Designing a nanobody against a DUF424 family protein

The target was a DUF424 family protein from Candidatus Sysuiplasma superficiale.

Target sequence: MFAIKIHRMPRETILAVCDSEILGMKFMDGEKRIEVYRSFYGDREIGEDELGQYMSEATIVNIVGHRSVAKAIELGYVDPERVLVIGKTVHAQFAILLK

Starting nanobody, numbered sequentially along the chain: QVQLVESGGGLVQAGGSLRLSCAASGSVSSIRFMGWYRQAPGKERELVAAIIIGADIIYYADSVKGRFTISRDNAKNTVYLQMNSLKPEDTAVYYCAALTTYSPDKYWGQGTQVTVSS

Every structure and every statement about binding here came from computation, not measurement.

1. Between the starting nanobody and a variant carrying F33Y, I53G and L99I, the better predicted binder was the variant, which became the parent sequence. In CDR1, Y33 lay against target P80 and E81, as phenylalanine had. In CDR2, position 53 still only grazed target V85, and in CDR3, I99 kept leucine's contact with E81. Elsewhere, binder R32 gained contact with V85, while binder A55 lost a backbone hydrogen bond to target H66. No single swap could be credited.

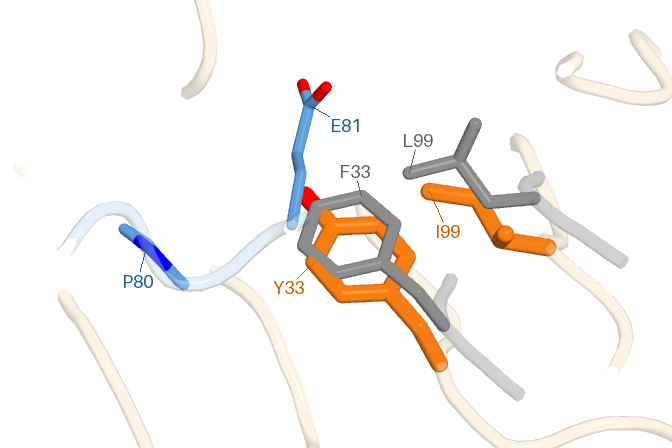
F33Y and L99I are shown beside target P80 and E81, with old side chains gray, new ones orange and target residues blue. Here and below, any dashes link polar atoms that lie close in one sampled model; the text counts only contacts that most of the models share.

2. Introducing Y33F was predicted to leave binding about the same, so the parent sequence kept Y33. Either ring rested on target P80 and E81, and with phenylalanine, binder framework residue L47 also reached P80. The hydroxyl seemed dispensable, suggesting that the earlier gain had come from the other swaps.

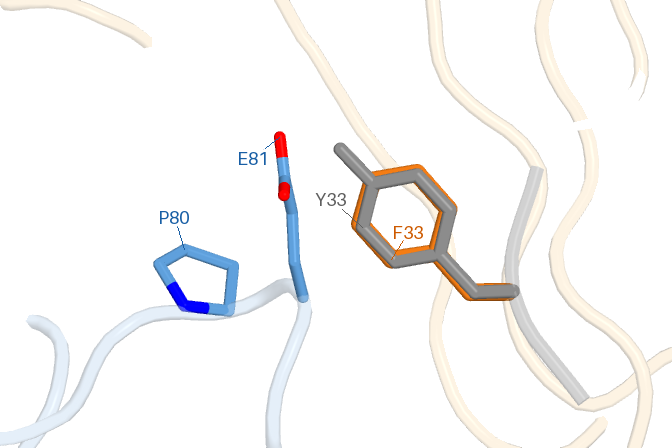
Y33F is shown beside target P80 and E81.

3. Introducing Y33M and T101L sharply decreased predicted affinity, and both were discarded. Binder Y33 had covered target P80 and E81, and the backbone of T101 in CDR3 had hydrogen-bonded to target K32. The variant could not be placed reliably on the target. Flexible methionine may have been a poor substitute for a flat ring, but T101L could also have been responsible.

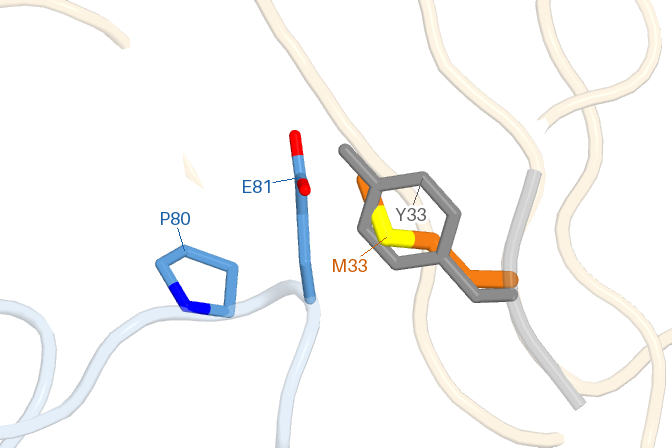
Y33M is shown with target P80 and E81.

4. In the predictions, I57Y appeared to compromise binding severely, so isoleucine stayed. This CDR2 residue had nestled among H66, V69 and A70 of a target helix and V90 of a strand. With tyrosine, no dependable complex emerged. A long, rigid ring with a polar tip probably did not fit this largely nonpolar site.

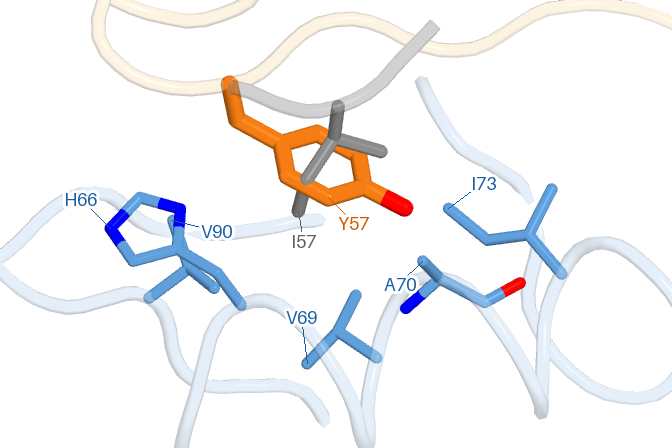
I57Y is shown among target H66, V69, A70, I73 and V90.

5. Of the parent sequence and a variant with I52V and Y59L, the parent was predicted to bind better and was retained. In CDR2, I52 had touched target P80 and V83, while Y59 had spanned I73 and P80. The variant's position was uncertain. Both swaps shrank hydrophobic side chains, perhaps leaving P80 less well covered.

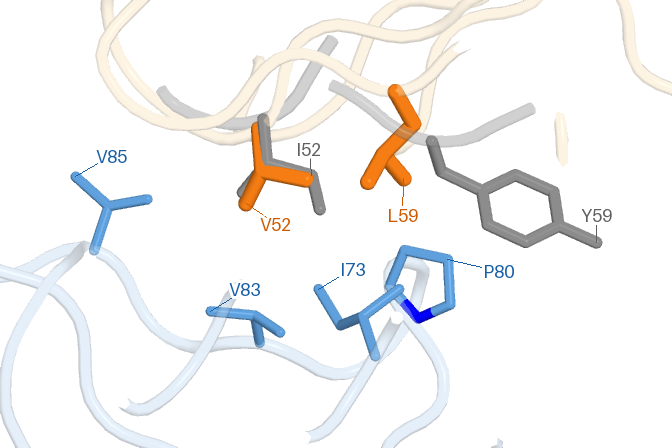
I52V and Y59L are shown with target I73, P80, V83 and V85.

6. Introducing G53W and T101M was predicted to lower binding greatly, and neither was kept. Binder G53 had only brushed target V85, and T101 had offered its backbone hydrogen bond to target K32. No trustworthy arrangement was found for the variant. Added bulk at either site might have obstructed the fit.

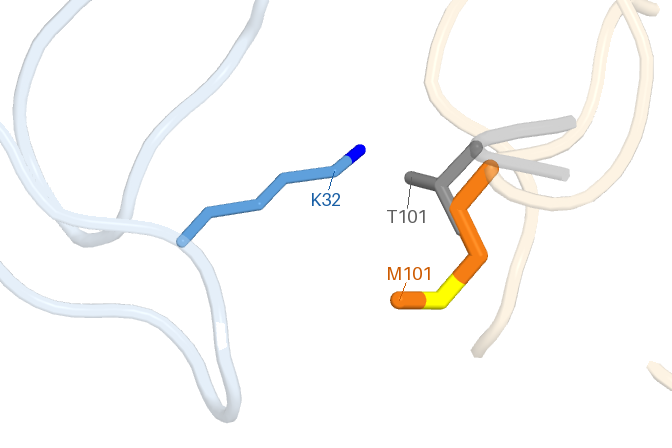
T101M is shown near target K32, with the variant laid onto the parent's pose.

7. Introducing R32I, D56G and I57S together caused a large drop in predicted affinity, and the parent sequence stood. Binder R32 had hydrogen-bonded to the backbone of target E81 and V83 and leaned on V85. In CDR2, D56 had touched and hydrogen-bonded to target H66, and I57 had filled its nonpolar site. The variant had no clear binding position, plausibly because so much polar and hydrophobic contact was removed at once.

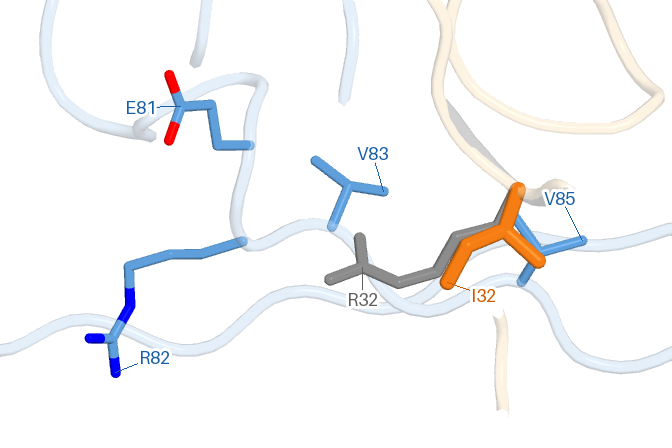
R32I is shown near target E81, R82, V83 and V85, with the variant laid onto the parent's pose.

8. In the models, D56L with P104Y appeared to boost binding, and this variant became the parent sequence. Binder position 56 gave up its hydrogen bond to target H66 and instead lay against K88 and T89, whose carbon atoms can support a leucine. In CDR3, Y104 skimmed target L84, where proline had made no steady contact. Binder L47 gained target P80, and I57 traded A70 for I73. Extra nonpolar contact may have helped, though the swaps were not separated.

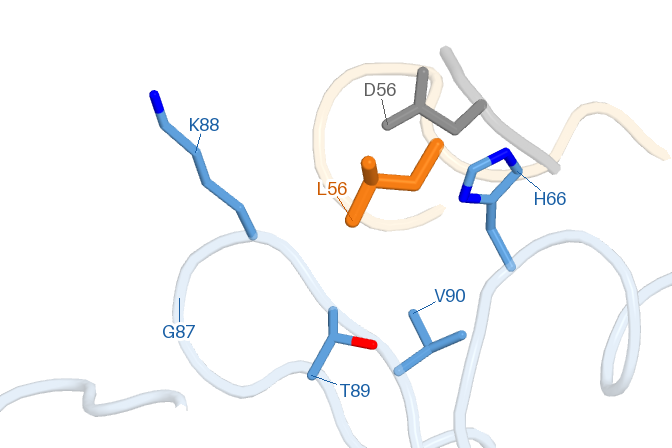
D56L is shown with target H66, G87, K88, T89 and V90.

9. Between the parent sequence and the Y59F variant, neither was clearly the better predicted binder, so Y59 remained. Both side chains contacted target I73 and P80. As at binder position 33, the ring seemed to matter more than its hydroxyl.

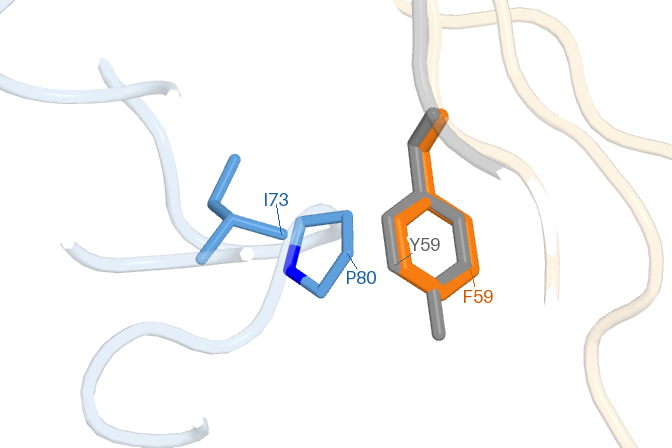
Y59F is shown against target I73 and P80.

10. Introducing A55S was predicted to leave binding essentially intact, and it was not adopted. Neither alanine nor serine at this CDR2 position touched the target steadily. Binder I57 regained target A70, without an evident benefit.

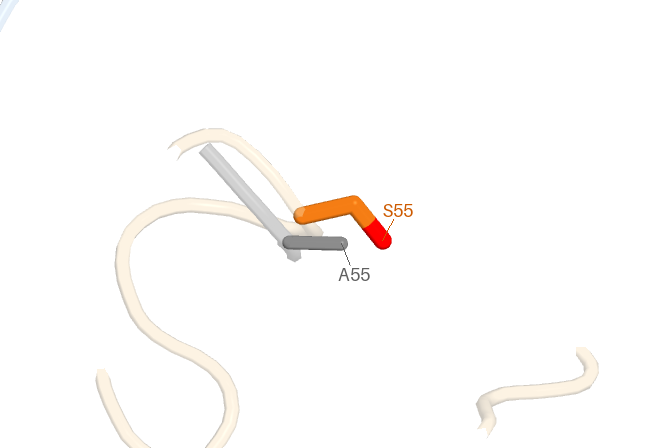
A55S is shown, with no target residue close enough to be drawn.

11. Introducing T101G increased predicted affinity, giving a new parent sequence. By now binder T101 had no steady target contact, and glycine made none either. Its neighbor Y102, however, gained a hydrogen bond to target D29 and contact with L84, while I57 recovered A70. Glycine permits backbone angles that other residues resist, so it may have let CDR3 settle with Y102 against the target.

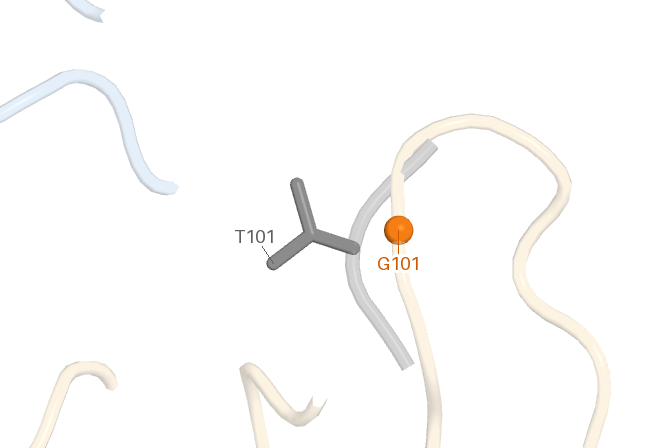
T101G is shown, with no target residue near enough to appear.

12. In the calculations, Y33R with Y104R appeared to weaken binding greatly, and both tyrosines were retained. Binder R33 replaced the ring's contact with target P80 and E81 with hydrogen bonds to the backbone of E81 and V83. Y104 had been resting on target R82, which R104 scarcely reached. Binder Y37 gained contact with E81. The new bonds may not have repaid the lost ring contacts, and R104 may have been repelled by the like charge of R82.

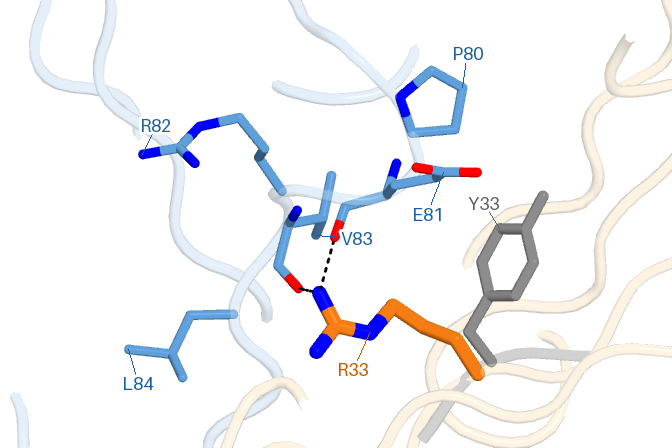
Y33R is shown with target P80, E81, R82, V83 and L84.

13. Of the parent sequence and a variant with I52E and Y104F, the parent was by far the better predicted binder and was kept. Binder I52 had sat against target P80 and V83, and Y104 against R82. The variant could not be positioned with confidence. Burying a charge against nonpolar residues seemed the likelier problem, since F104 retained a ring, but neither swap was tested alone.

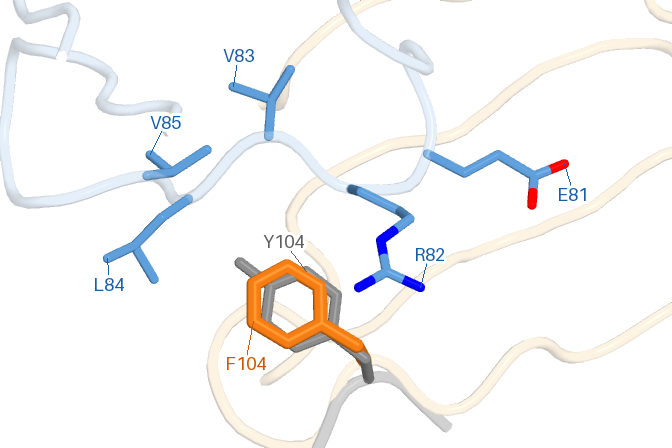
Y104F is shown near target residues E81 through V85, with the variant laid onto the parent's pose.

14. Introducing R32L was predicted to lower binding drastically, so arginine stayed. In this parent sequence, binder R32 formed a salt bridge with target D29 while lying against V85. Leucine yielded no reliable complex. It could offer nonpolar surface but no positive charge, which suggested that the salt bridge mattered.

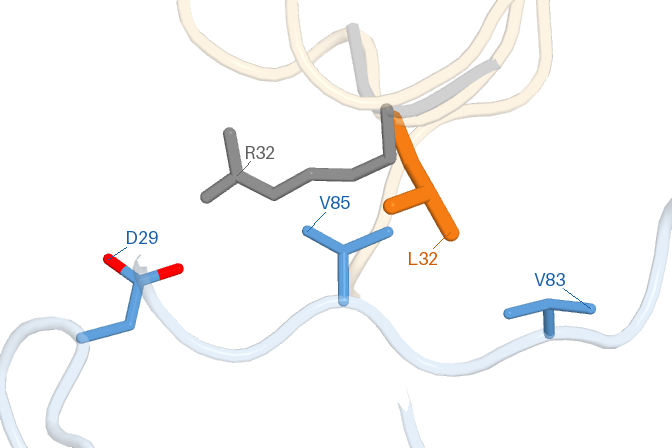
R32L is shown near target D29, V83 and V85, with the variant laid onto the parent's pose.

15. Introducing R32Y decreased predicted affinity, and it too was set aside. Binder Y32 preserved the contact with target V85 but lost the salt bridge to D29. Its longer reach may explain why the loss was smaller than with leucine, yet neither uncharged residue matched arginine.

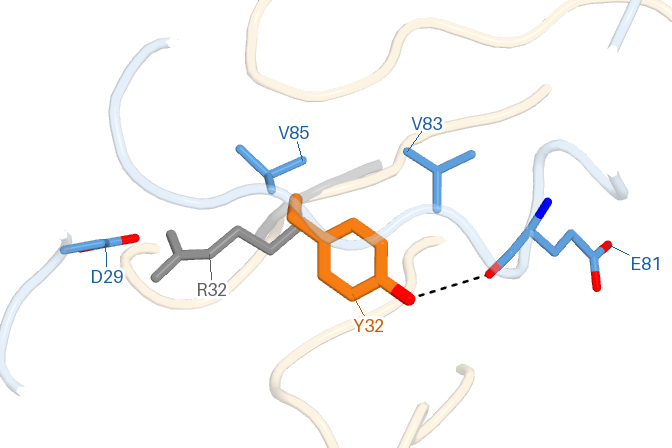
R32Y is shown with target D29, E81, V83 and V85.

16. In the predictions, Y33L, L56N and Y59H together appeared to compromise binding heavily, leaving the parent sequence in place. Binder Y33 had covered target P80 and E81, L56 had lain along K88, T89 and V90, and Y59 had bridged I73 and P80. The variant's placement was unresolved. One ring was lost and two contacts became more polar, any of which could have hurt.

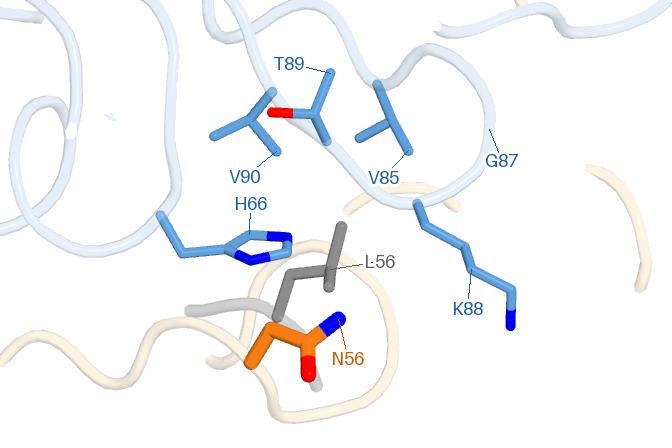
L56N is shown with target H66, V85, G87, K88, T89 and V90.

17. Between the parent sequence and the K106Y variant, the parent was predicted to bind much better, so lysine was kept. This CDR3 residue had formed a salt bridge with target E81, and with tyrosine no convincing complex was modelled. The glutamate, surrounded by binder side chains, probably needed a positive partner.

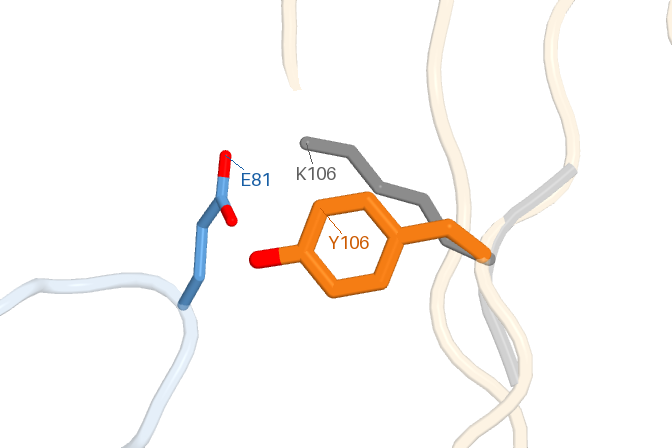
K106Y is shown near target E81, with the variant laid onto the parent's pose.

18. Introducing A55S, now alongside G101, was predicted to raise binding, and the variant became the parent sequence. Binder position 55 again had no steady target contact with either residue, although Y102 gained further contact with target D29. The contacts did not explain why a previously neutral swap helped here.

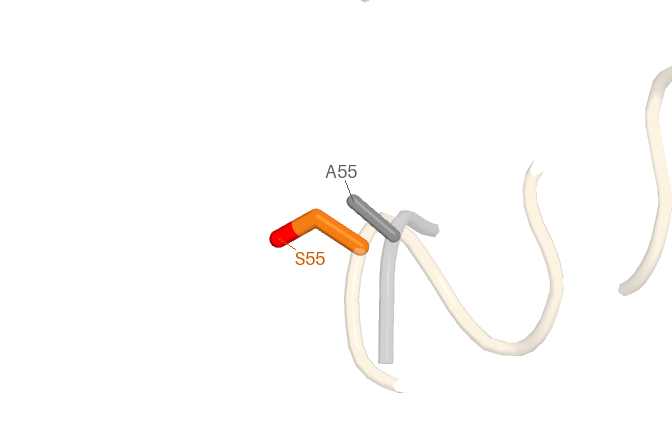
A55S is shown, with no target residue within drawing range.

19. Introducing I57P, Y59H and Y102F greatly decreased predicted affinity, and none was kept. Binder I57 had contacted target H66, V69, A70, I73 and V90, and Y59 had touched I73 and P80. Y102 had rested on target D29, K32 and L84, hydrogen-bonding to D29 and the backbone of V85. The variant had no reliable placement. Proline may have distorted CDR2, histidine was less hydrophobic, and phenylalanine lacked a hydrogen-bonding hydroxyl, so the cause remained open.

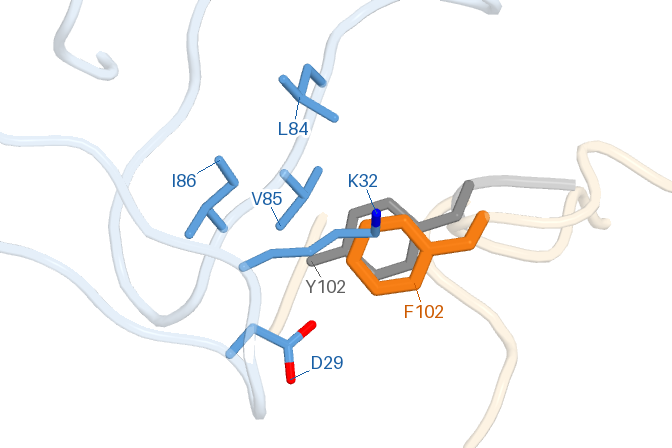
Y102F is shown near target D29, K32, L84, V85 and I86, with the variant laid onto the parent's pose.

The best design overall was variant 18, carrying F33Y, I53G, A55S, D56L, L99I, T101G and P104Y. It was predicted to bind far better than the starting nanobody, with a confidently modelled interface.

Final sequence: QVQLVESGGGLVQAGGSLRLSCAASGSVSSIRYMGWYRQAPGKERELVAAIIGGSLIIYYADSVKGRFTISRDNAKNTVYLQMNSLKPEDTAVYYCAAITGYSYDKYWGQGTQVTVSS

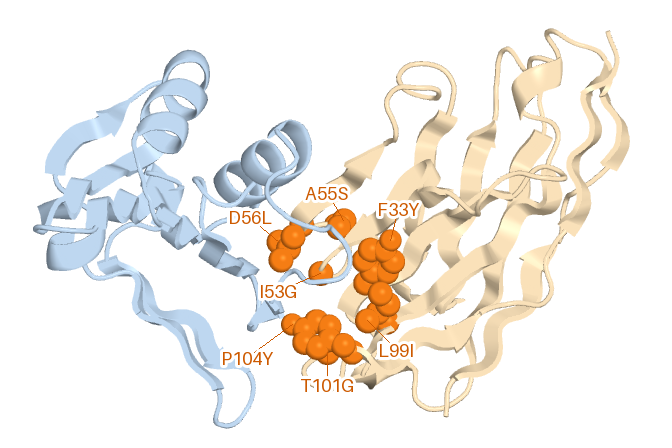
The final complex is shown with the target pale blue, the binder pale orange and the side chains that differ from the start as orange spheres.

The predictions favored a binder that covered the target's nonpolar surface around P80 and the adjacent helix. Aromatic rings suited binder positions 33 and 59, with tyrosine and phenylalanine about equal. Isoleucine suited position 57, against target H66, V69, A70, I73 and V90, and position 52, against P80 and V83. Binder L47, L56 and Y104 extended the contact to target P80, K88 and T89, and R82 respectively, though their separate contributions were unknown.

The predictions also favored positive partners for two target acids: binder R32 for D29, and K106 for E81, which was further held by a hydrogen bond from Y37 and contact with I99. Glycine was favored at binder position 101, apparently helping Y102 reach target D29 and L84, and serine at 55 helped only in that setting.

The clearest things to avoid, by these predictions, were uncharged replacements at binder positions 32 and 106 and a bulky ring at 57. Losing the rings at 33 or 59, shrinking or charging 52, and enlarging 53 or 101 also looked unfavorable, but were seen only in combination with other swaps.